Minibinder mutants against a YCII-related domain-containing protein

The target is a YCII-related domain-containing protein from Actinomycetes.

Target sequence: MFLITLTYVAPLETIDSLRAAHYDNPDGVFAKGLVRLAGPLVPRTGGLIVAEGERAEIEAAVATDPFVTSGAATVQITEFTATRNEFVGRAG

Starting binder sequence: SKKKAKAFKEFLEERLKNLRKQAKSPEHKKRVSELEAQLKKAKSLKEFEKIAPEIQKLRKAIAAAN

This is the structural model for those sequences.
Amino acid sequence: MFLITLTYVAPLETIDSLRAAHYDNPDGVFAKGLVRLAGPLVPRTGGLIVAEGERAEIEAAVATDPFVTSGAATVQITEFTATRNEFVGRAG
Amino acid sequence: SKKKAKAFKEFLEERLKNLRKQAKSPEHKKRVSELEAQLKKAKSLKEFEKIAPEIQKLRKAIAAAN
Repeated sequence: MFLITLTYVAPLETIDSLRAAHYDNPDGVFAKGLVRLAGPLVPRTGGLIVAEGERAEIEAAVATDPFVTSGAATVQITEFTATRNEFVGRAG
Repeated sequence: SKKKAKAFKEFLEERLKNLRKQAKSPEHKKRVSELEAQLKKAKSLKEFEKIAPEIQKLRKAIAAAN
């Protein structure tokens, strides 16, 4: 499991201009079906993505993200072991 | 979307202004000028999306050299 933490360094209007490219990226974590949970932070200073896959696969996909390639956000990728997953039980 | 395109262009312009201050080598200064010219001609979000990765790549190269 990977926690992908995006931190915005551009104004939110610039982030908004890139949102479609971020989600529609054919080489990205969403298109590759790796994402389990994602959304913006509160307050909206960045985003979180929880993903499953091989480390190399996750890193390669994240490196293509328009937020990252444009320099509009920085990214940190943290690997963790999911010893509990009660959110899936509650969501459905 | 015209407001979003303007915001993205302004972000890229500010990024290039900072890179011009940081670039030391003739090769990096030349690349800054090329990207400034490309951005000046660009008018759409699609064009900005193509230029932005090149600006970011140059930023990393300048930071590594400094």

All structures here are predictions, and every shift in binding comes from a computational assessment of them, not from measurement.

The first mutant carries p.Lys4Gln in the binder's first helix, and its predicted strength of binding persists at about the starting level. Gln4 rests against target Asp16 and Ser17 just as Lys4 does, which suggests that the positive charge adds little despite the nearby aspartate. The starting design remains the running best.

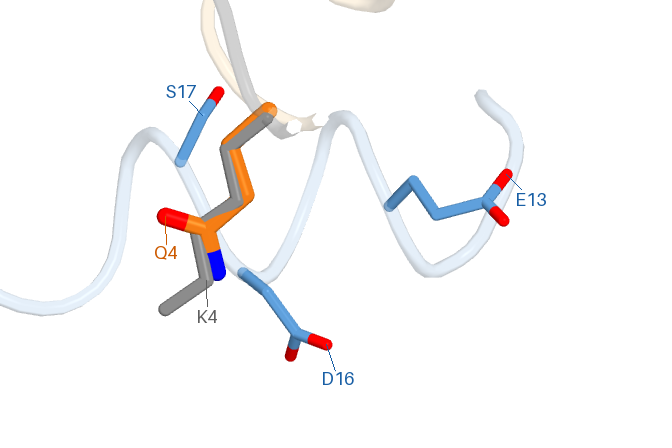
The p.Lys4Gln change, with the old side chain in gray, the new one in orange and target Glu13, Asp16 and Ser17 in blue. Only one of the repeated predictions is pictured each time, with dashes for its possible hydrogen bonds; the text goes by what most predictions agree on, which may be fewer bonds.

As a result of p.Glu49Met, in the binder's third helix, predicted affinity increases. Glu49 only grazes target Ser17, Leu18 and Ala21, whereas Met49 settles against Leu18 and Ala21. A flexible, nonpolar side chain probably suits this hydrophobic patch better than a carboxylate, which is costly to take out of water. This mutant becomes the running best.

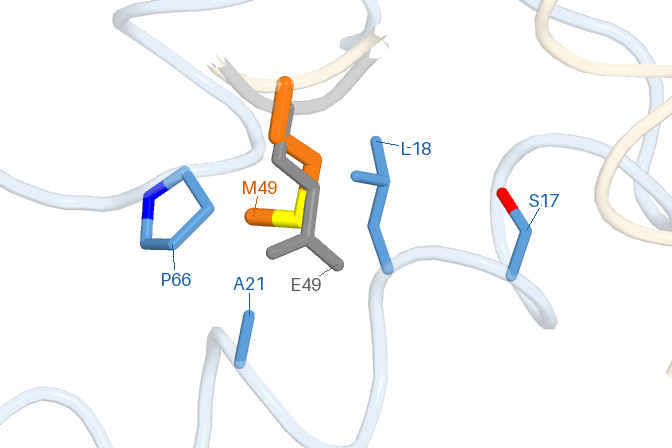
The p.Glu49Met change beside target Ser17, Leu18, Ala21 and Pro66.

For this binder, p.Gln56Phe is predicted to hinder binding. Gln56, in the third helix, lies against target Thr69, but the phenylalanine mutant cannot be placed reliably on the target. A rigid aromatic ring may be too bulky or too nonpolar for this spot. Gln56 stays.

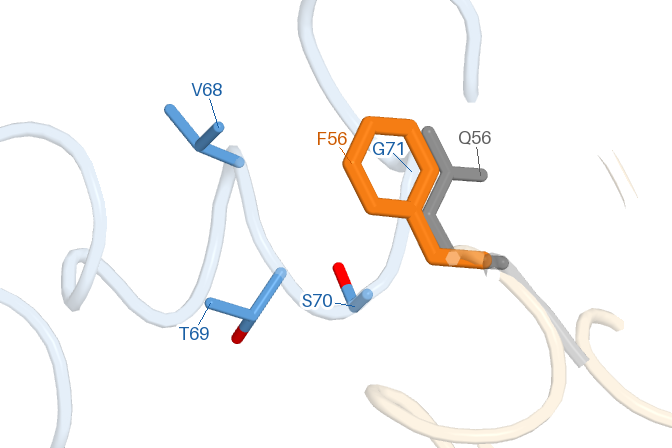
The p.Gln56Phe change beside target Val68, Thr69, Ser70 and Gly71.

What p.Phe11Asn does to modelled binding is weaken it greatly. From the first helix, Phe11 covers target Ala10, Thr14, Gly71 and Ala72, small residues that let a broad ring come close. With asparagine, no trustworthy bound arrangement emerges, plausibly because a short polar amide cannot replace that nonpolar surface. The change is dropped.

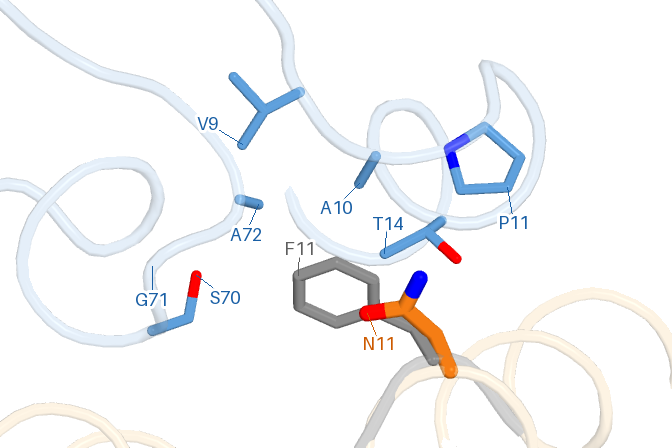
The p.Phe11Asn mutant laid onto the earlier design's pose, with target Val9, Ala10, Pro11, Thr14, Ser70, Gly71 and Ala72.

Summed up in a word, the prediction for p.Lys4Ile is worse. Lys4 meets target Asp16 and Ser17, while the isoleucine mutant's position on the target is uncertain. Since glutamine is tolerated here, the likelier problem is a branched, hydrophobic side chain facing polar residues, rather than the loss of charge. The running best is unchanged.

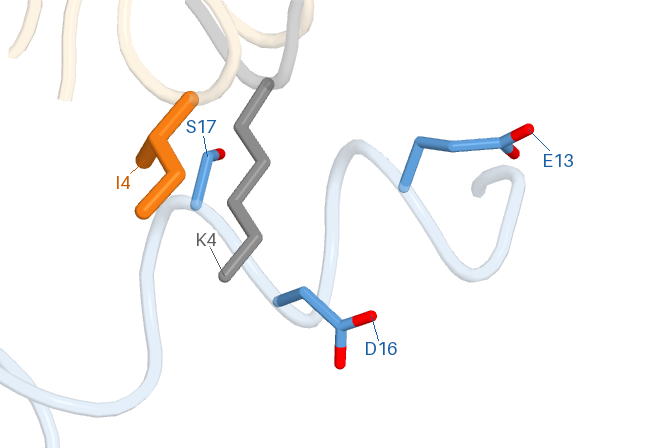
The p.Lys4Ile change beside target Glu13, Asp16 and Ser17.

For the p.Phe8Lys/p.Phe11Ile mutant, the computed strength of binding shrinks sharply. In the running best, Phe8 touches target Thr14, Leu18 and Ser70, and Phe11 covers the adjoining patch one helical turn along. With both rings gone, the model finds no dependable complex. Burying a charge beside Leu18 and shrinking binder residue 11 could each hurt, but their effects cannot be separated. Neither change is kept.

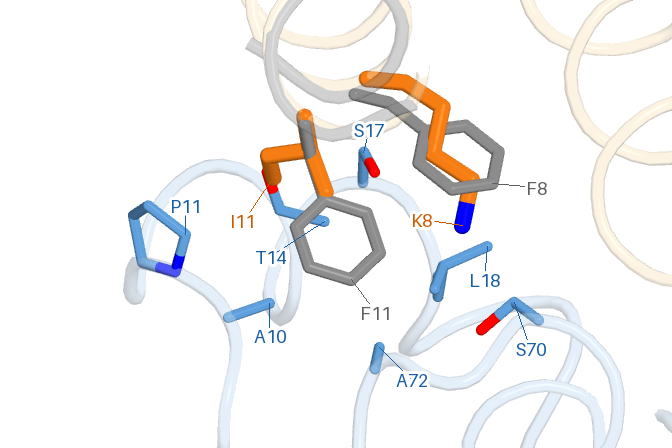
The p.Phe8Lys/p.Phe11Ile mutant laid onto the earlier design's pose, with target Ala10, Pro11, Thr14, Ser17, Leu18, Ser70 and Ala72.

As a result of p.Ala7Ser, predicted affinity increases by a wide margin. Ala7, in the first helix, contacts target Glu13 and makes a backbone hydrogen bond to target Thr14. Ser7 retains these and adds hydrogen bonds to the side chain and backbone of Thr14, while the backbone of binder Phe8 also gains a bond to that threonine. The hydroxyl appears small enough to fit where the helices meet and well placed to find polar partners there. The running best now carries Ser7 along with Met49.

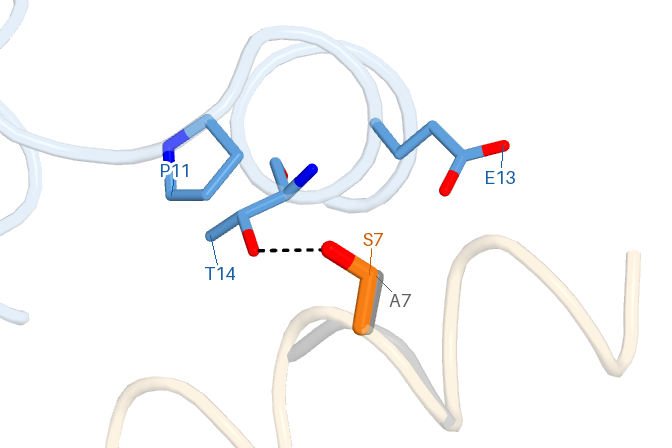
The p.Ala7Ser change beside target Pro11, Glu13 and Thr14.

For this binder, p.Ala52Thr is expected to hinder binding severely. Ala52, in the third helix, sits against target Ser70, and the threonine mutant has no well-defined placement. The alanine methyl may already fill the available space, leaving no room for a branched side chain. Ala52 is retained.

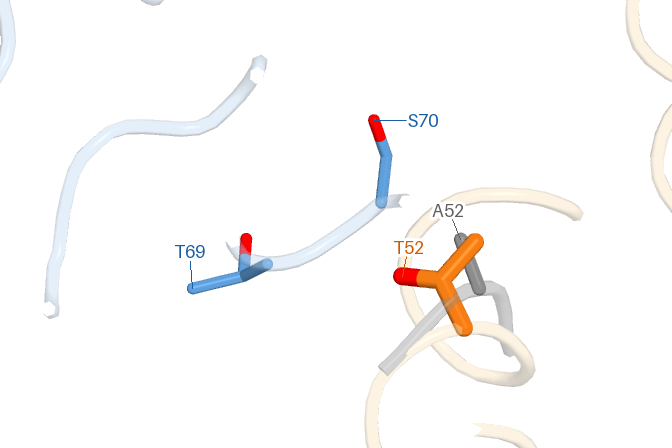
The p.Ala52Thr change beside target Thr69 and Ser70.

What p.Leu12Phe does to predicted binding is weaken it drastically. Leu12, in the first helix, makes only glancing contact with target Ser70, yet phenylalanine leaves the model unsure how the two proteins meet. That faint contact does not explain so large a loss, although the ring might disturb the binder's own packing. The change is discarded.

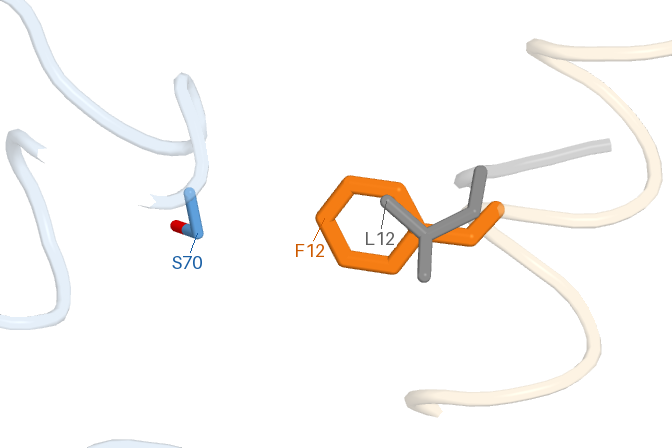
The p.Leu12Phe change beside target Ser70.

In brief, the computed outcome of p.Met49Ser is much worse. Met49 reaches target Leu18, Ala21 and Pro66 in the running best, whereas Ser49 merely brushes Leu18. Together with the original glutamate, this suggests that the position needs both length and nonpolar character, and that simply lacking a charge is not enough. Met49 stays.

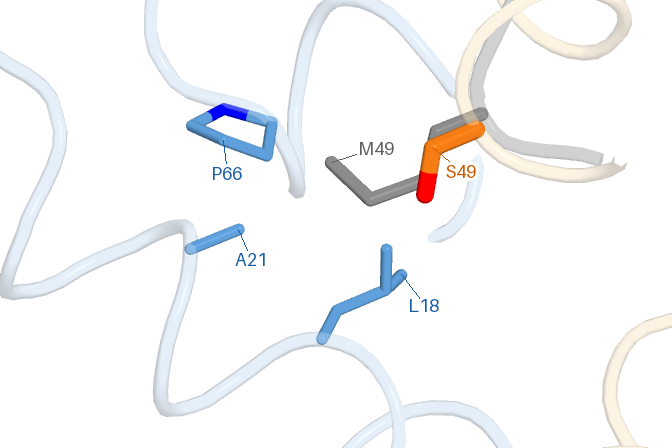
The p.Met49Ser change beside target Leu18, Ala21 and Pro66.

For the p.Lys4Gln/p.Phe11Trp mutant, the predicted strength of binding grows. Gln4 keeps the contacts with target Asp16 and Ser17. Trp11 covers the same target residues as Phe11 and extends to Pro11. Nearby, binder Arg15 moves its hydrogen bond from the backbone of target Gly71 to that of Ser70, binder Gln56 gains contact with Ser70 and Gly71, and binder Phe8 loses touch with Ser70. The larger ring is the likelier source of the gain, since p.Lys4Gln alone is neutral in the starting design, but tryptophan is not tested by itself. Both changes enter the running best.

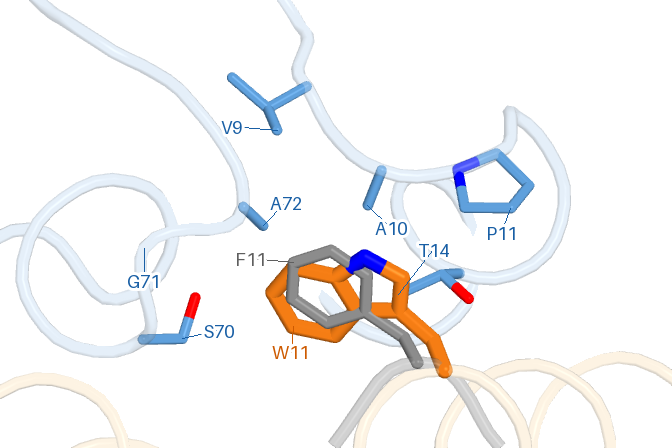
The p.Phe11Trp change beside target Val9, Ala10, Pro11, Thr14, Ser70, Gly71 and Ala72.

With p.Gln56Asn, modelled affinity holds about level. Gln56 leans on target Thr69, Ser70 and Gly71. The shorter Asn56 still meets Ser70 and Gly71 and forms hydrogen bonds to the backbone of target Val68 and Thr69. Meanwhile, binder Arg15 switches back from target Ser70 to Gly71, and binder Met49 loses target Ala21. The gains and losses may cancel, so new hydrogen bonds need not mean a better design. The running best keeps Gln56.

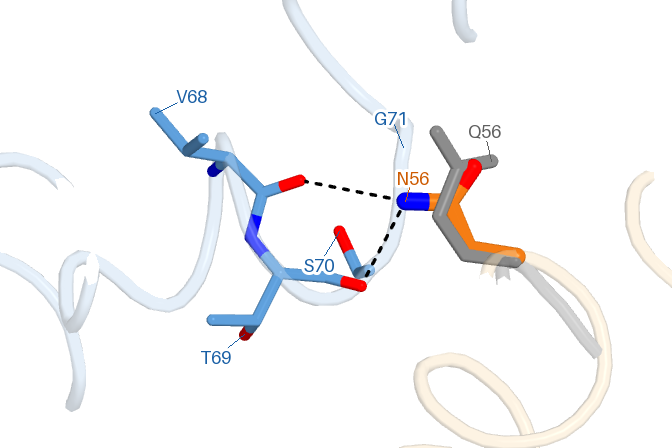
The p.Gln56Asn change beside target Val68, Thr69, Ser70 and Gly71.

For this binder, p.Gln38Glu is roughly binding-neutral in the prediction. Residue 38 lies in the second helix and has no consistent contact with the target as either glutamine or glutamate, so the added charge is probably too remote to matter. The change is not carried forward.

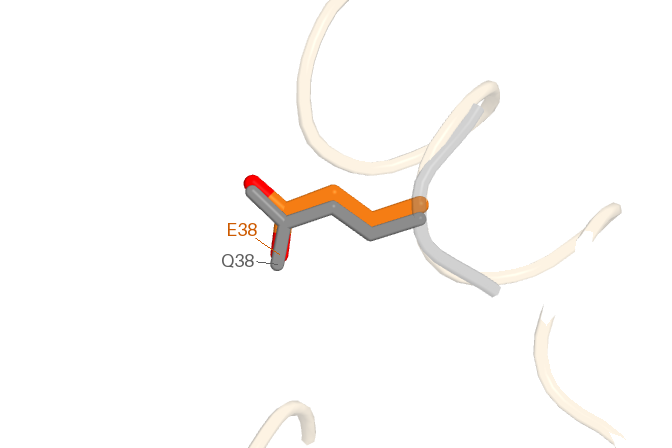
The p.Gln38Glu change, with no target residue near enough to be drawn.

What p.Ala52Leu does to computed binding is weaken it greatly. The contact between Ala52 and target Ser70 gives way to a complex that cannot be modelled with confidence. Polar threonine and nonpolar leucine both fare badly here, which points to size as the shared problem. Ala52 again stays.

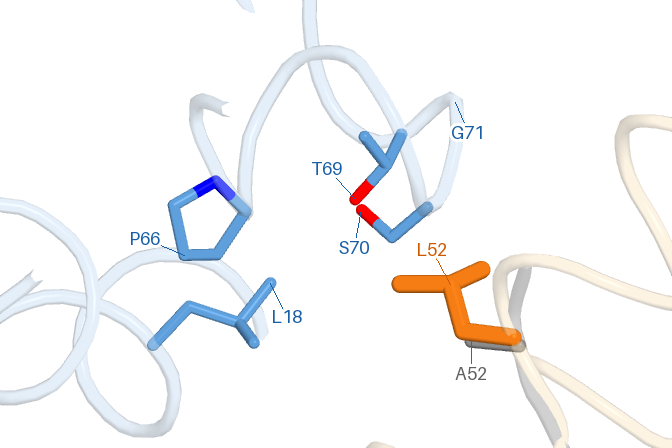
The p.Ala52Leu mutant laid onto the earlier design's pose, with target Leu18, Pro66, Thr69, Ser70 and Gly71.

Put briefly, p.Ser7His/p.Met49Lys is predicted to be far worse. His7 still touches target Glu13 but makes none of serine's hydrogen bonds to Thr14. Lys49 contacts target Ser17 and Leu18 and bonds to the Ser17 backbone, but lacks methionine's contact with Ala21. Elsewhere, binder Gln4 loses target Asp16, binder Phe8 loses its backbone bond to target Thr14, and binder Pro53 parts from target Thr69. The bulky histidine may push the helices apart, and lysine may suit the nonpolar patch poorly, but neither can be singled out. Both are dropped.

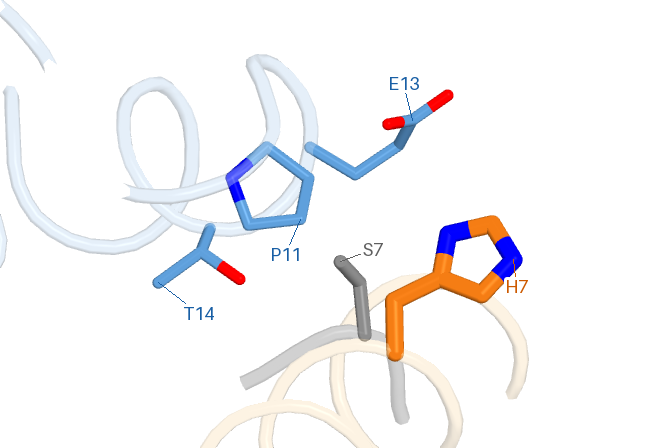
The p.Ser7His change beside target Pro11, Glu13 and Thr14.

For the p.Trp11Tyr mutant, the expected strength of binding shrinks steeply. Trp11 spans target Ala10, Pro11, Thr14, Gly71 and Ala72, while tyrosine yields no convincing bound structure. Because phenylalanine also supports an interface, the smaller ring alone is an unlikely explanation, and the tyrosine hydroxyl may end up without a polar partner. Trp11 is kept.

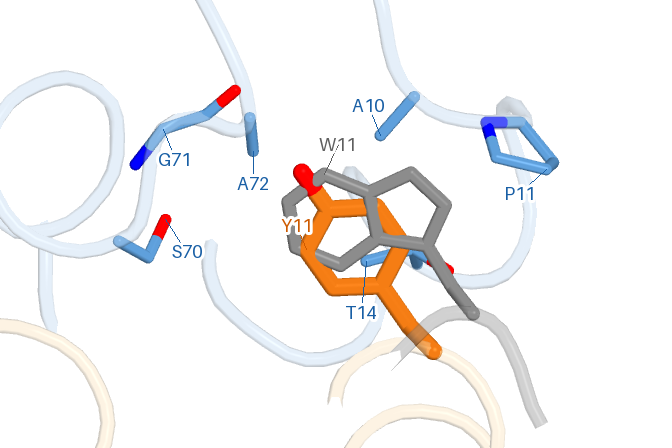
The p.Trp11Tyr change beside target Ala10, Pro11, Thr14, Ser70, Gly71 and Ala72.

As a result of p.Gln4Arg, predicted affinity decreases. Gln4 touches target Asp16 and Ser17, but Arg4 retains only Asp16. Binder Phe8 picks up contact with Ser17, while binder Ser7 loses its hydrogen bonds to target Thr14. The large guanidinium group may shift the first helix enough to outweigh any attraction to the aspartate. Gln4 stays.

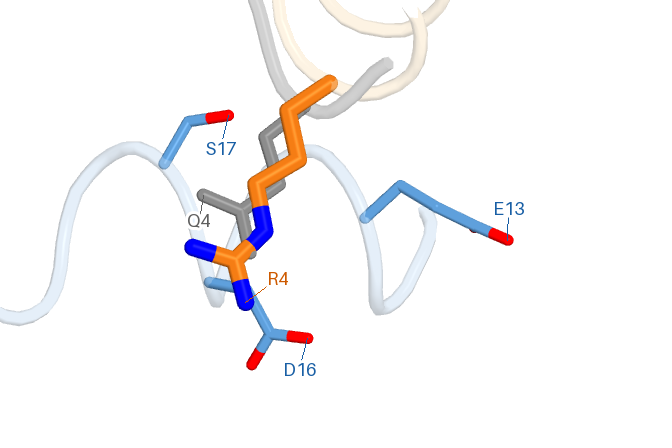
The p.Gln4Arg change beside target Glu13, Asp16 and Ser17.

The best design overall is p.Lys4Gln/p.Ala7Ser/p.Phe11Trp/p.Glu49Met. Its interface is modelled with confidence, and it is predicted to bind far better than the starting design.

Final binder sequence: SKKQAKSFKEWLEERLKNLRKQAKSPEHKKRVSELEAQLKKAKSLKEFMKIAPEIQKLRKAIAAAN

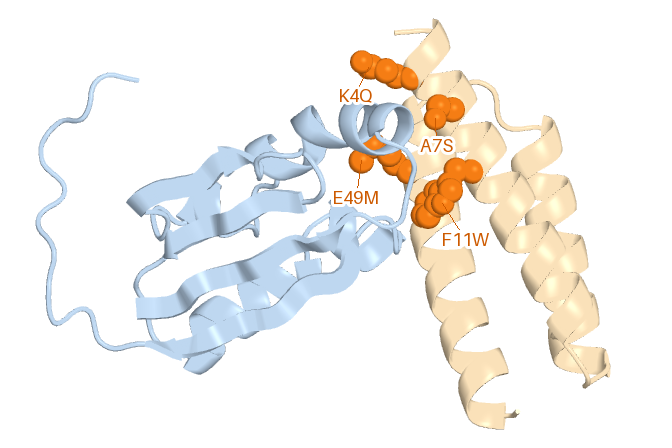
The whole final complex, with the target in pale blue, the binder in pale orange and the side chains that differ from the start as orange spheres.

The predictions favor a binder whose first helix combines hydrogen bonding and aromatic packing around target Thr14. Serine at binder position 7 supplies the hydrogen bonds, and Phe8 covers Thr14 and Leu18, although its contribution is never tested alone. Position 11 calls for a large, mostly nonpolar ring over target Ala10, Pro11, Gly71 and Ala72, with tryptophan in the best design and phenylalanine also workable. At position 4, glutamine or lysine suits target Asp16 and Ser17.

On the third helix, the predictions favor a long nonpolar side chain such as methionine at position 49 against target Leu18 and Ala21, a small alanine at 52 against target Ser70, and an amide, glutamine or asparagine, at 56 beside target Thr69 to Gly71. They disfavor isoleucine or arginine at binder position 4, asparagine or tyrosine at 11, phenylalanine at 12 or 56, serine or glutamate at 49, and added bulk at 52. They also argue against replacing the rings at 8 and 11 together, and against changes that cost Ser7 its hydrogen bonds to target Thr14.